# Fitting a nanobody to the surface of a BMC domain

The target, a BMC domain-containing protein from Burkholderiales, poses a problem of mixed chemistry. At this site, strands and an adjoining loop display phenylalanine, methionine and leucine side chains among charged groups. A binder has to cover the oily surface without stripping those charges of water and leaving them unpaired.

Target sequence: MADNAYGFLEVKGLVTAVVAADAMVKSAYVRLQAQIQTDPGLITLVVAGDIGACSAAVEAGRTAALGVGEVLSDRVMGRPDPGIDLFF

Starting nanobody (VHH) sequence: EVQLVESGGGLVQPGGSLTLSCAASGFTVSGVFFAWYRQAPGKKRELVAFITLSGSTKYMDSVKGRFTISRDNAKNSVYLQMNSLRAEDTAVYYCAALSIDLNRLSWGQGTLVTVSS

All structures here were computed, so every effect on binding is a prediction, not a measurement. Residues are numbered sequentially along each chain rather than by an antibody convention. Each step was made on the best design so far, called the current lead, and compared with it.

## Step 1: L98Y

The CDR3 substitution L98Y was disfavored by the calculation. Binder Leu98 had nestled among target Met77, Ile84, Phe87 and Phe88. The tyrosine variant could not be placed reliably, so it is only an inference that a larger aromatic side chain suited this hydrophobic cluster poorly.

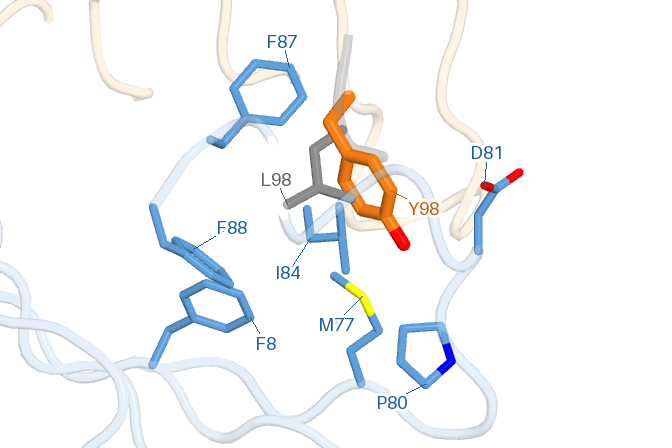
L98Y, with the old side chain in gray, the new one in orange, and target residues including Met77, Ile84, Phe87 and Phe88 in blue. The close-ups each come from a single predicted structure, whose polar contacts are dashed; the discussion ignores those that don't recur across predictions.

## Step 2: N103I

With N103I, also in CDR3, the nanobody was predicted to bind more weakly. Its Asn103 had touched target Met77 and Gly78 and hydrogen-bonded to the Gly78 backbone. An isoleucine side chain cannot make that bond, although no dependable structure emerged to show whether this was the cause.

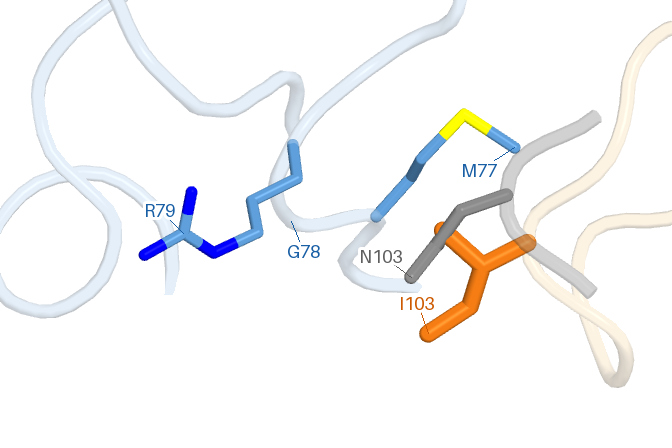
N103I beside target Met77, Gly78 and Arg79.

## Step 3: L53R

In CDR2, L53R was predicted to be damaging, and the starting design remained the current lead. Binder Leu53 had rested against target Ser73. The arginine's position was uncertain, but its positive charge may have been unwelcome near target Arg75.

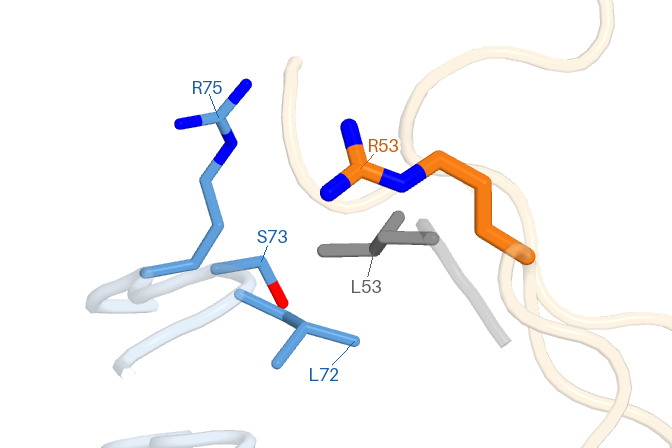
L53R with target Leu72, Ser73 and Arg75.

## Step 4: I100P

The calculation strongly favored I100P in CDR3, and this variant became the current lead. Binder Ile100 had contacted target Phe8, Arg75 and Met77, and proline kept the latter two. Elsewhere, binder Leu53 reached target Arg75, while binder Asn103 lost touch with target Met77.

These modest shifts do not explain so large an effect. Proline's ring restricts its own backbone, so it may have held the loop in a shape suited to binding while still offering a compact nonpolar surface.

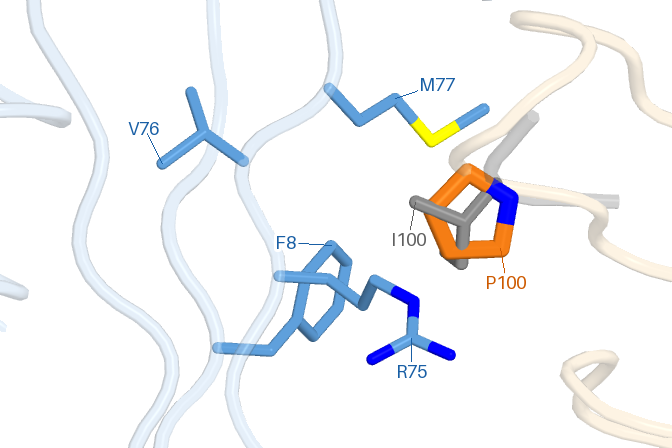
I100P near target Phe8, Arg75, Val76 and Met77.

## Step 5: P100G

Exchanging the new proline for glycine, P100G, was predicted to be highly damaging. Binder Pro100 had lain against target Arg75 and Met77, whereas the glycine variant gave no trustworthy arrangement. Glycine removes both the ring's surface and its backbone restraint, and either loss could have mattered.

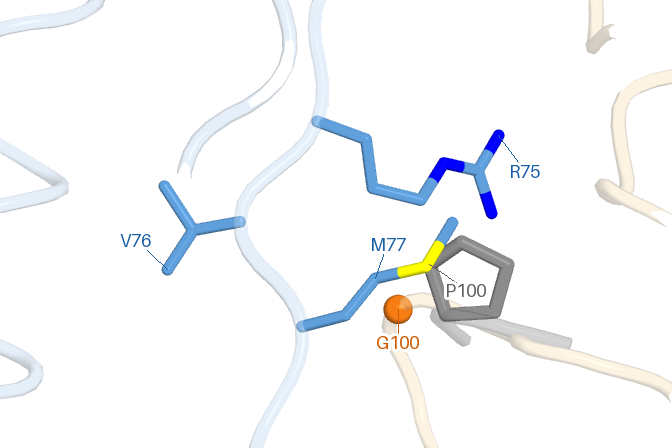
P100G alongside target Arg75, Val76 and Met77.

## Step 6: S56Y

The variant carrying S56Y in CDR2 was predicted to bind much more weakly and was set aside. Binder Ser56 had hydrogen-bonded to target Glu10 and Thr38 and touched Leu42. Where the tyrosine would sit was unresolved, but its bulk plausibly hindered the loop's close approach.

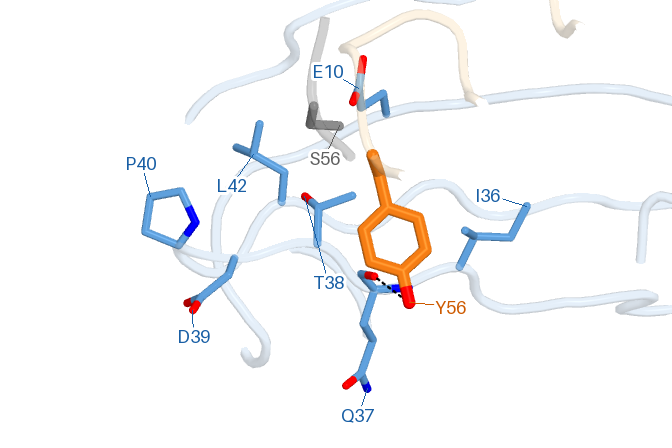
S56Y amid target residues including Glu10, Thr38, Asp39 and Leu42.

## Step 7: T52S

T52S, in the same loop, was predicted to be advantageous and was carried forward. Binder Thr52 had hydrogen-bonded to target Glu10 while pressing against Glu10 and Thr38. Serine kept the bond without that packing. The two differ by one methyl group, which suggests that the hydroxyl was the useful part and the methyl an awkward fit.

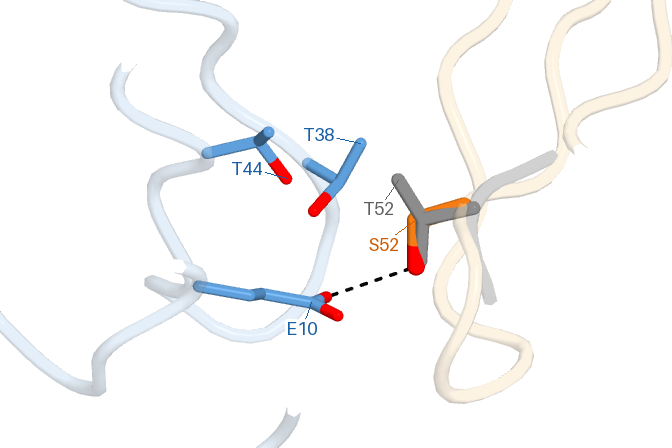
T52S with target Glu10, Thr38 and Thr44.

## Step 8: S56G

Tighter binding was predicted for S56G, which joined the current lead. The binder gave up the serine's hydrogen bonds to target Glu10 and Thr38, and glycine only grazed those residues, Asp39 and Leu42. The contacts alone do not account for the gain. Glycine takes little room and allows unusual backbone angles, so it may have eased the CDR2 turn.

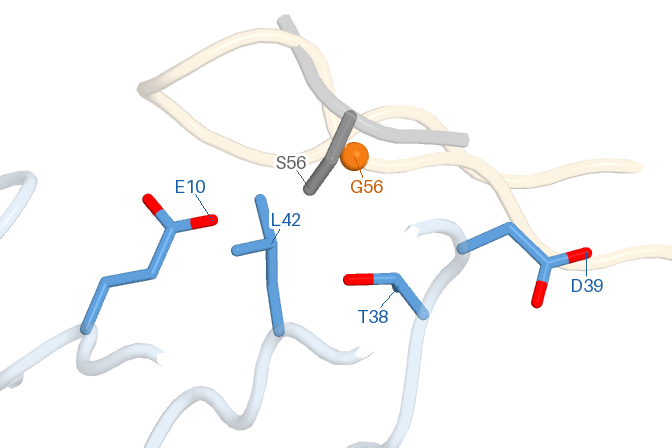
S56G near target Glu10, Thr38, Asp39 and Leu42.

## Step 9: P100W

Back in CDR3, P100W was strongly disfavored by the calculation. In the current lead, Pro100 touched target Phe8, Arg75 and Met77, and tryptophan added Val76 to these. However, binder Phe33 lost target Thr44, binder Leu98 lost target Phe88, and a salt bridge from binder Asp101 to target Arg75 disappeared. The large ring probably disturbed its neighbors, in addition to removing proline's restraint.

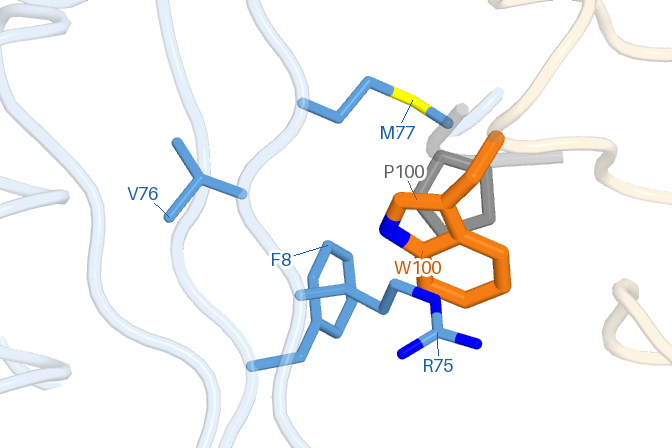
P100W beside target Phe8, Arg75, Val76 and Met77.

## Step 10: F34L and N103G

Made together, F34L in CDR1 and N103G in CDR3 were favored by the calculation, and both were kept. Binder residue 34 only brushed target Phe87 before and after. At binder position 103, the asparagine's hydrogen bond to target Gly78 gave way to a bond between the backbones of glycine and target Asp81.

Binder Phe33 and Phe50 also gained contact with target Phe88, and binder Tyr37 traded its hydrogen bond to the target Leu86 backbone for contact with Phe87. Binder Asp101 and Leu105 lost their links to target Arg75 and Asp81, respectively. Better aromatic packing may have outweighed these losses, but neither substitution can be credited alone.

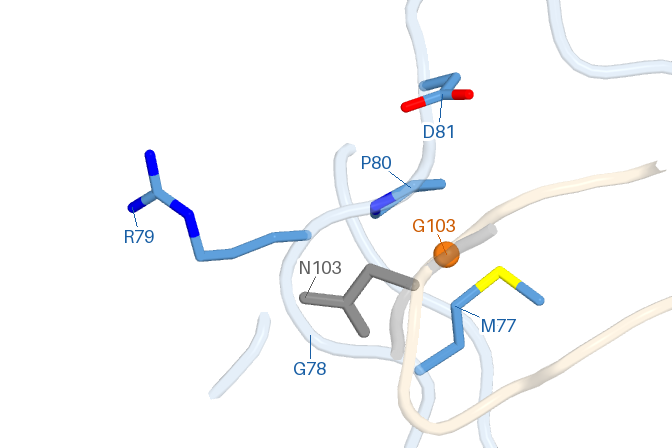
N103G along the target stretch from Met77 to Asp81.

## Step 11: G56Y

G56Y was predicted to weaken binding, so glycine stayed in CDR2. Where binder Gly56 had made almost no contact, tyrosine met target Pro40, Leu42 and Leu72. Other contacts formed too, but binder Phe50 lost target Phe88 and binder Leu98 lost target Leu86. As in step 6, bulk here appeared to interfere with the wider fit.

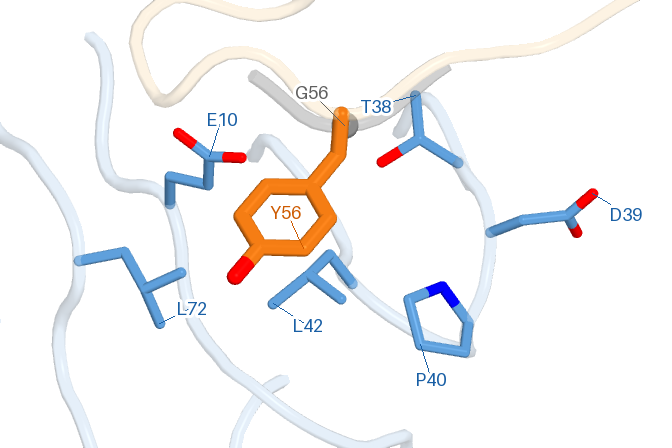
G56Y with target residues including Glu10, Pro40, Leu42 and Leu72.

## Step 12: S54R

The calculation disfavored the CDR2 substitution S54R. Binder Ser54 had hydrogen-bonded to target Glu10 through both backbone and side chain. Arginine kept only the first of these, though it added contact with target Ser73 and a bond to the Leu72 backbone. Contacts shifted elsewhere too, but a well-placed hydroxyl seemed to serve the glutamate better than a long, oppositely charged side chain.

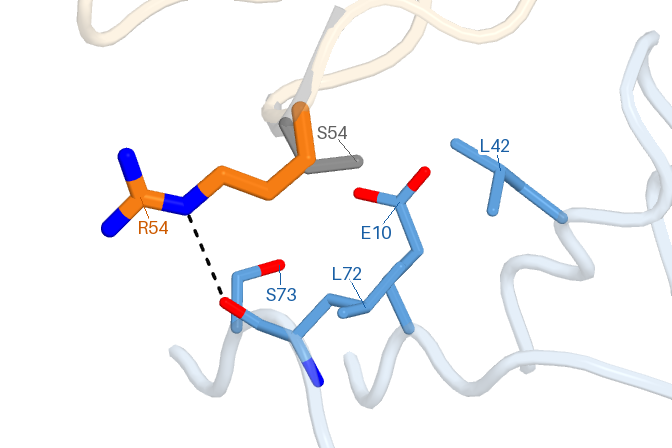
S54R near target Glu10, Leu42, Leu72 and Ser73.

## Step 13: P100Q

Far weaker binding was predicted for P100Q in CDR3. Of proline's target partners, Phe8, Arg75 and Met77, glutamine retained only Arg75, and binder Phe33 and Phe50 both lost target Phe88. A flexible, polar side chain was presumably a poor replacement for a rigid, nonpolar ring.

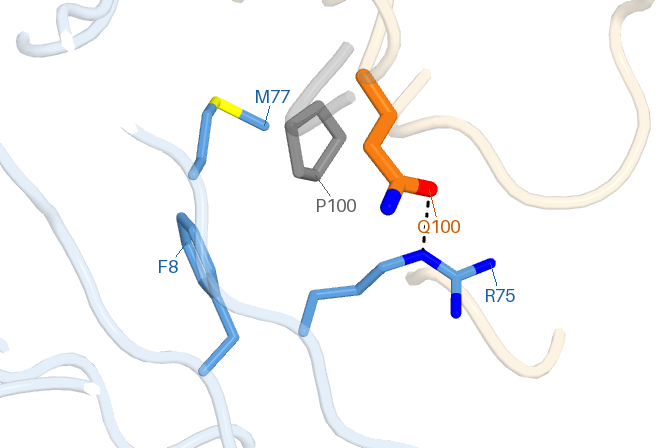
P100Q with target Phe8, Arg75 and Met77.

## Step 14: A96R

At the base of CDR3, A96R was predicted to be severely damaging. Binder Ala96 had no consistent target contact in the current lead, while arginine formed a salt bridge with target Asp81. Yet binder Phe33 and Phe50 parted from target Phe88, as did binder Leu98 from target Leu86. Although binder Tyr37 and Trp107 now reached that leucine, accommodating a large charged group likely cost more than the new contacts returned.

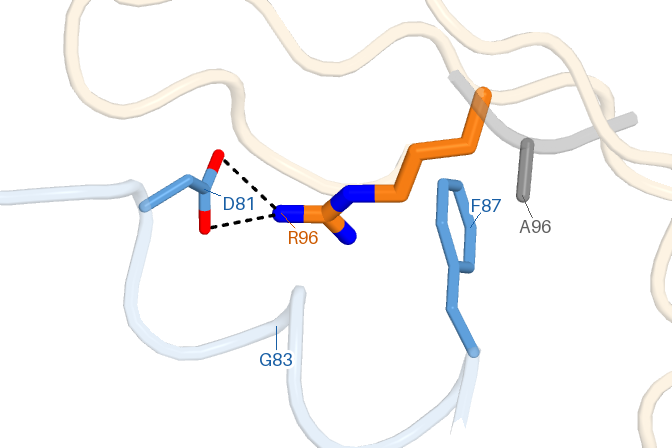
A96R beside target Asp81, Gly83 and Phe87.

## Step 15: F33M

The CDR1 variant F33M was predicted to bind more weakly. Binder Phe33 had spanned target Phe8, Thr44, Phe87 and Phe88, whereas methionine reached only Phe8 and Phe87. Both side chains are hydrophobic, so the difference probably lay in the ring's broad, flat shape.

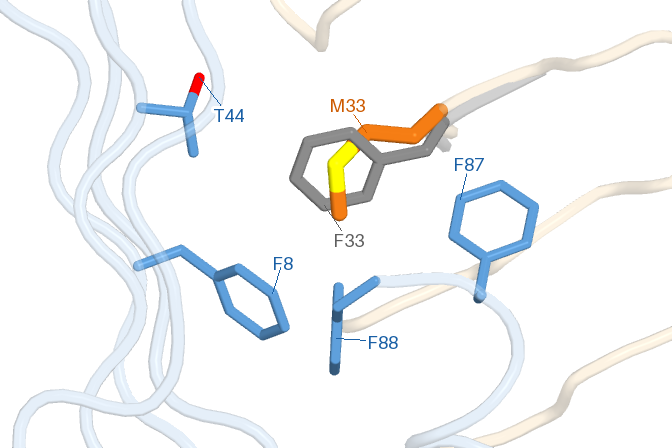
F33M among target Phe8, Thr44, Phe87 and Phe88.

## Step 16: L98W

L98W in CDR3 was heavily disfavored by the calculation. Binder Leu98 had contacted target Met77, Leu86, Phe87 and Phe88. Tryptophan kept Met77 but otherwise met Tyr6, Phe8, Pro80 and Ile84. Binder Phe33 and Phe50 lost target Phe88, and binder Pro100 lost target Phe8. Together with step 1, this suggested a space too confined for a large aromatic ring.

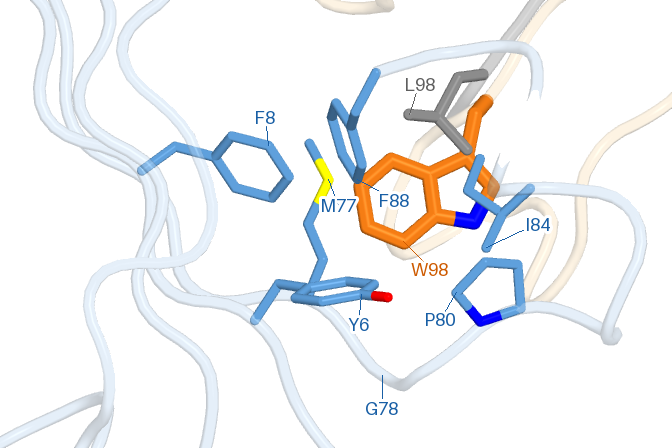
L98W with target residues including Tyr6, Phe8, Met77, Pro80 and Ile84.

## Step 17: F33L

F33L in CDR1 was predicted to be damaging, leaving the current lead unchanged. Like methionine, leucine at binder position 33 held target Phe8 and Phe87 but missed Thr44 and Phe88. A smaller, nonaromatic side chain again seemed unable to cover the whole patch.

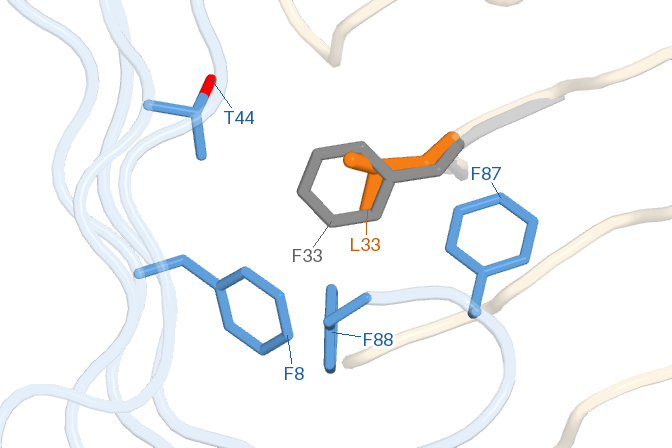
F33L near target Phe8, Thr44, Phe87 and Phe88.

## The resulting design

The best design overall was the one from step 10, carrying F34L, T52S, S56G, I100P and N103G. The calculation strongly favored it over the start, and its interface was modeled with confidence.

Final sequence: EVQLVESGGGLVQPGGSLTLSCAASGFTVSGVFLAWYRQAPGKKRELVAFISLSGGTKYMDSVKGRFTISRDNAKNSVYLQMNSLRAEDTAVYYCAALSPDLGRLSWGQGTLVTVSS

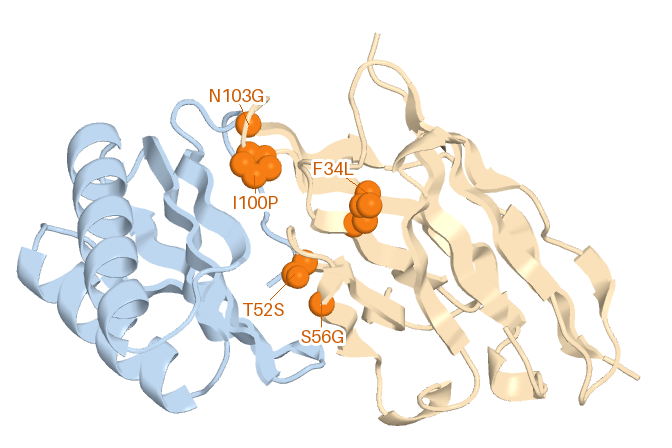
The final complex, with the target in pale blue, the binder in pale orange, and side chains that differ from the start as orange spheres.

## What this target wants from a binder

The predictions favor a closely fitted hydrophobic center over target Phe8, Met77, Phe87 and Phe88. On the binder, that means an aromatic phenylalanine at 33, a medium-sized leucine at 98 and, most clearly, proline at 100, which was strongly preferred to isoleucine, glycine, tryptophan and glutamine. Binder Ala35, Tyr37, Phe50 and Leu105 also surrounded target Phe87, though they were never varied.

Around target Glu10, the predictions favor small binder residues: serines at 52 and 54 to donate hydrogen bonds, and glycine at 56. Between the serines, leucine at 53 was preferred to arginine. Binder Thr57 and Gly103 made backbone bonds to target Asp39 and Asp81, respectively, and binder Arg104 formed a salt bridge with the latter. Glycine at 103 was tested only together with leucine at 34.

The substitutions to avoid are large aromatics at binder positions 56, 98 and 100, arginine at 53, 54 and 96, isoleucine at 103, and methionine or leucine at 33. Extra contacts were an unreliable guide, since several disfavored variants gained a salt bridge. The predictions instead favor side chains that fit their own space and leave the packing around the target's phenylalanines intact.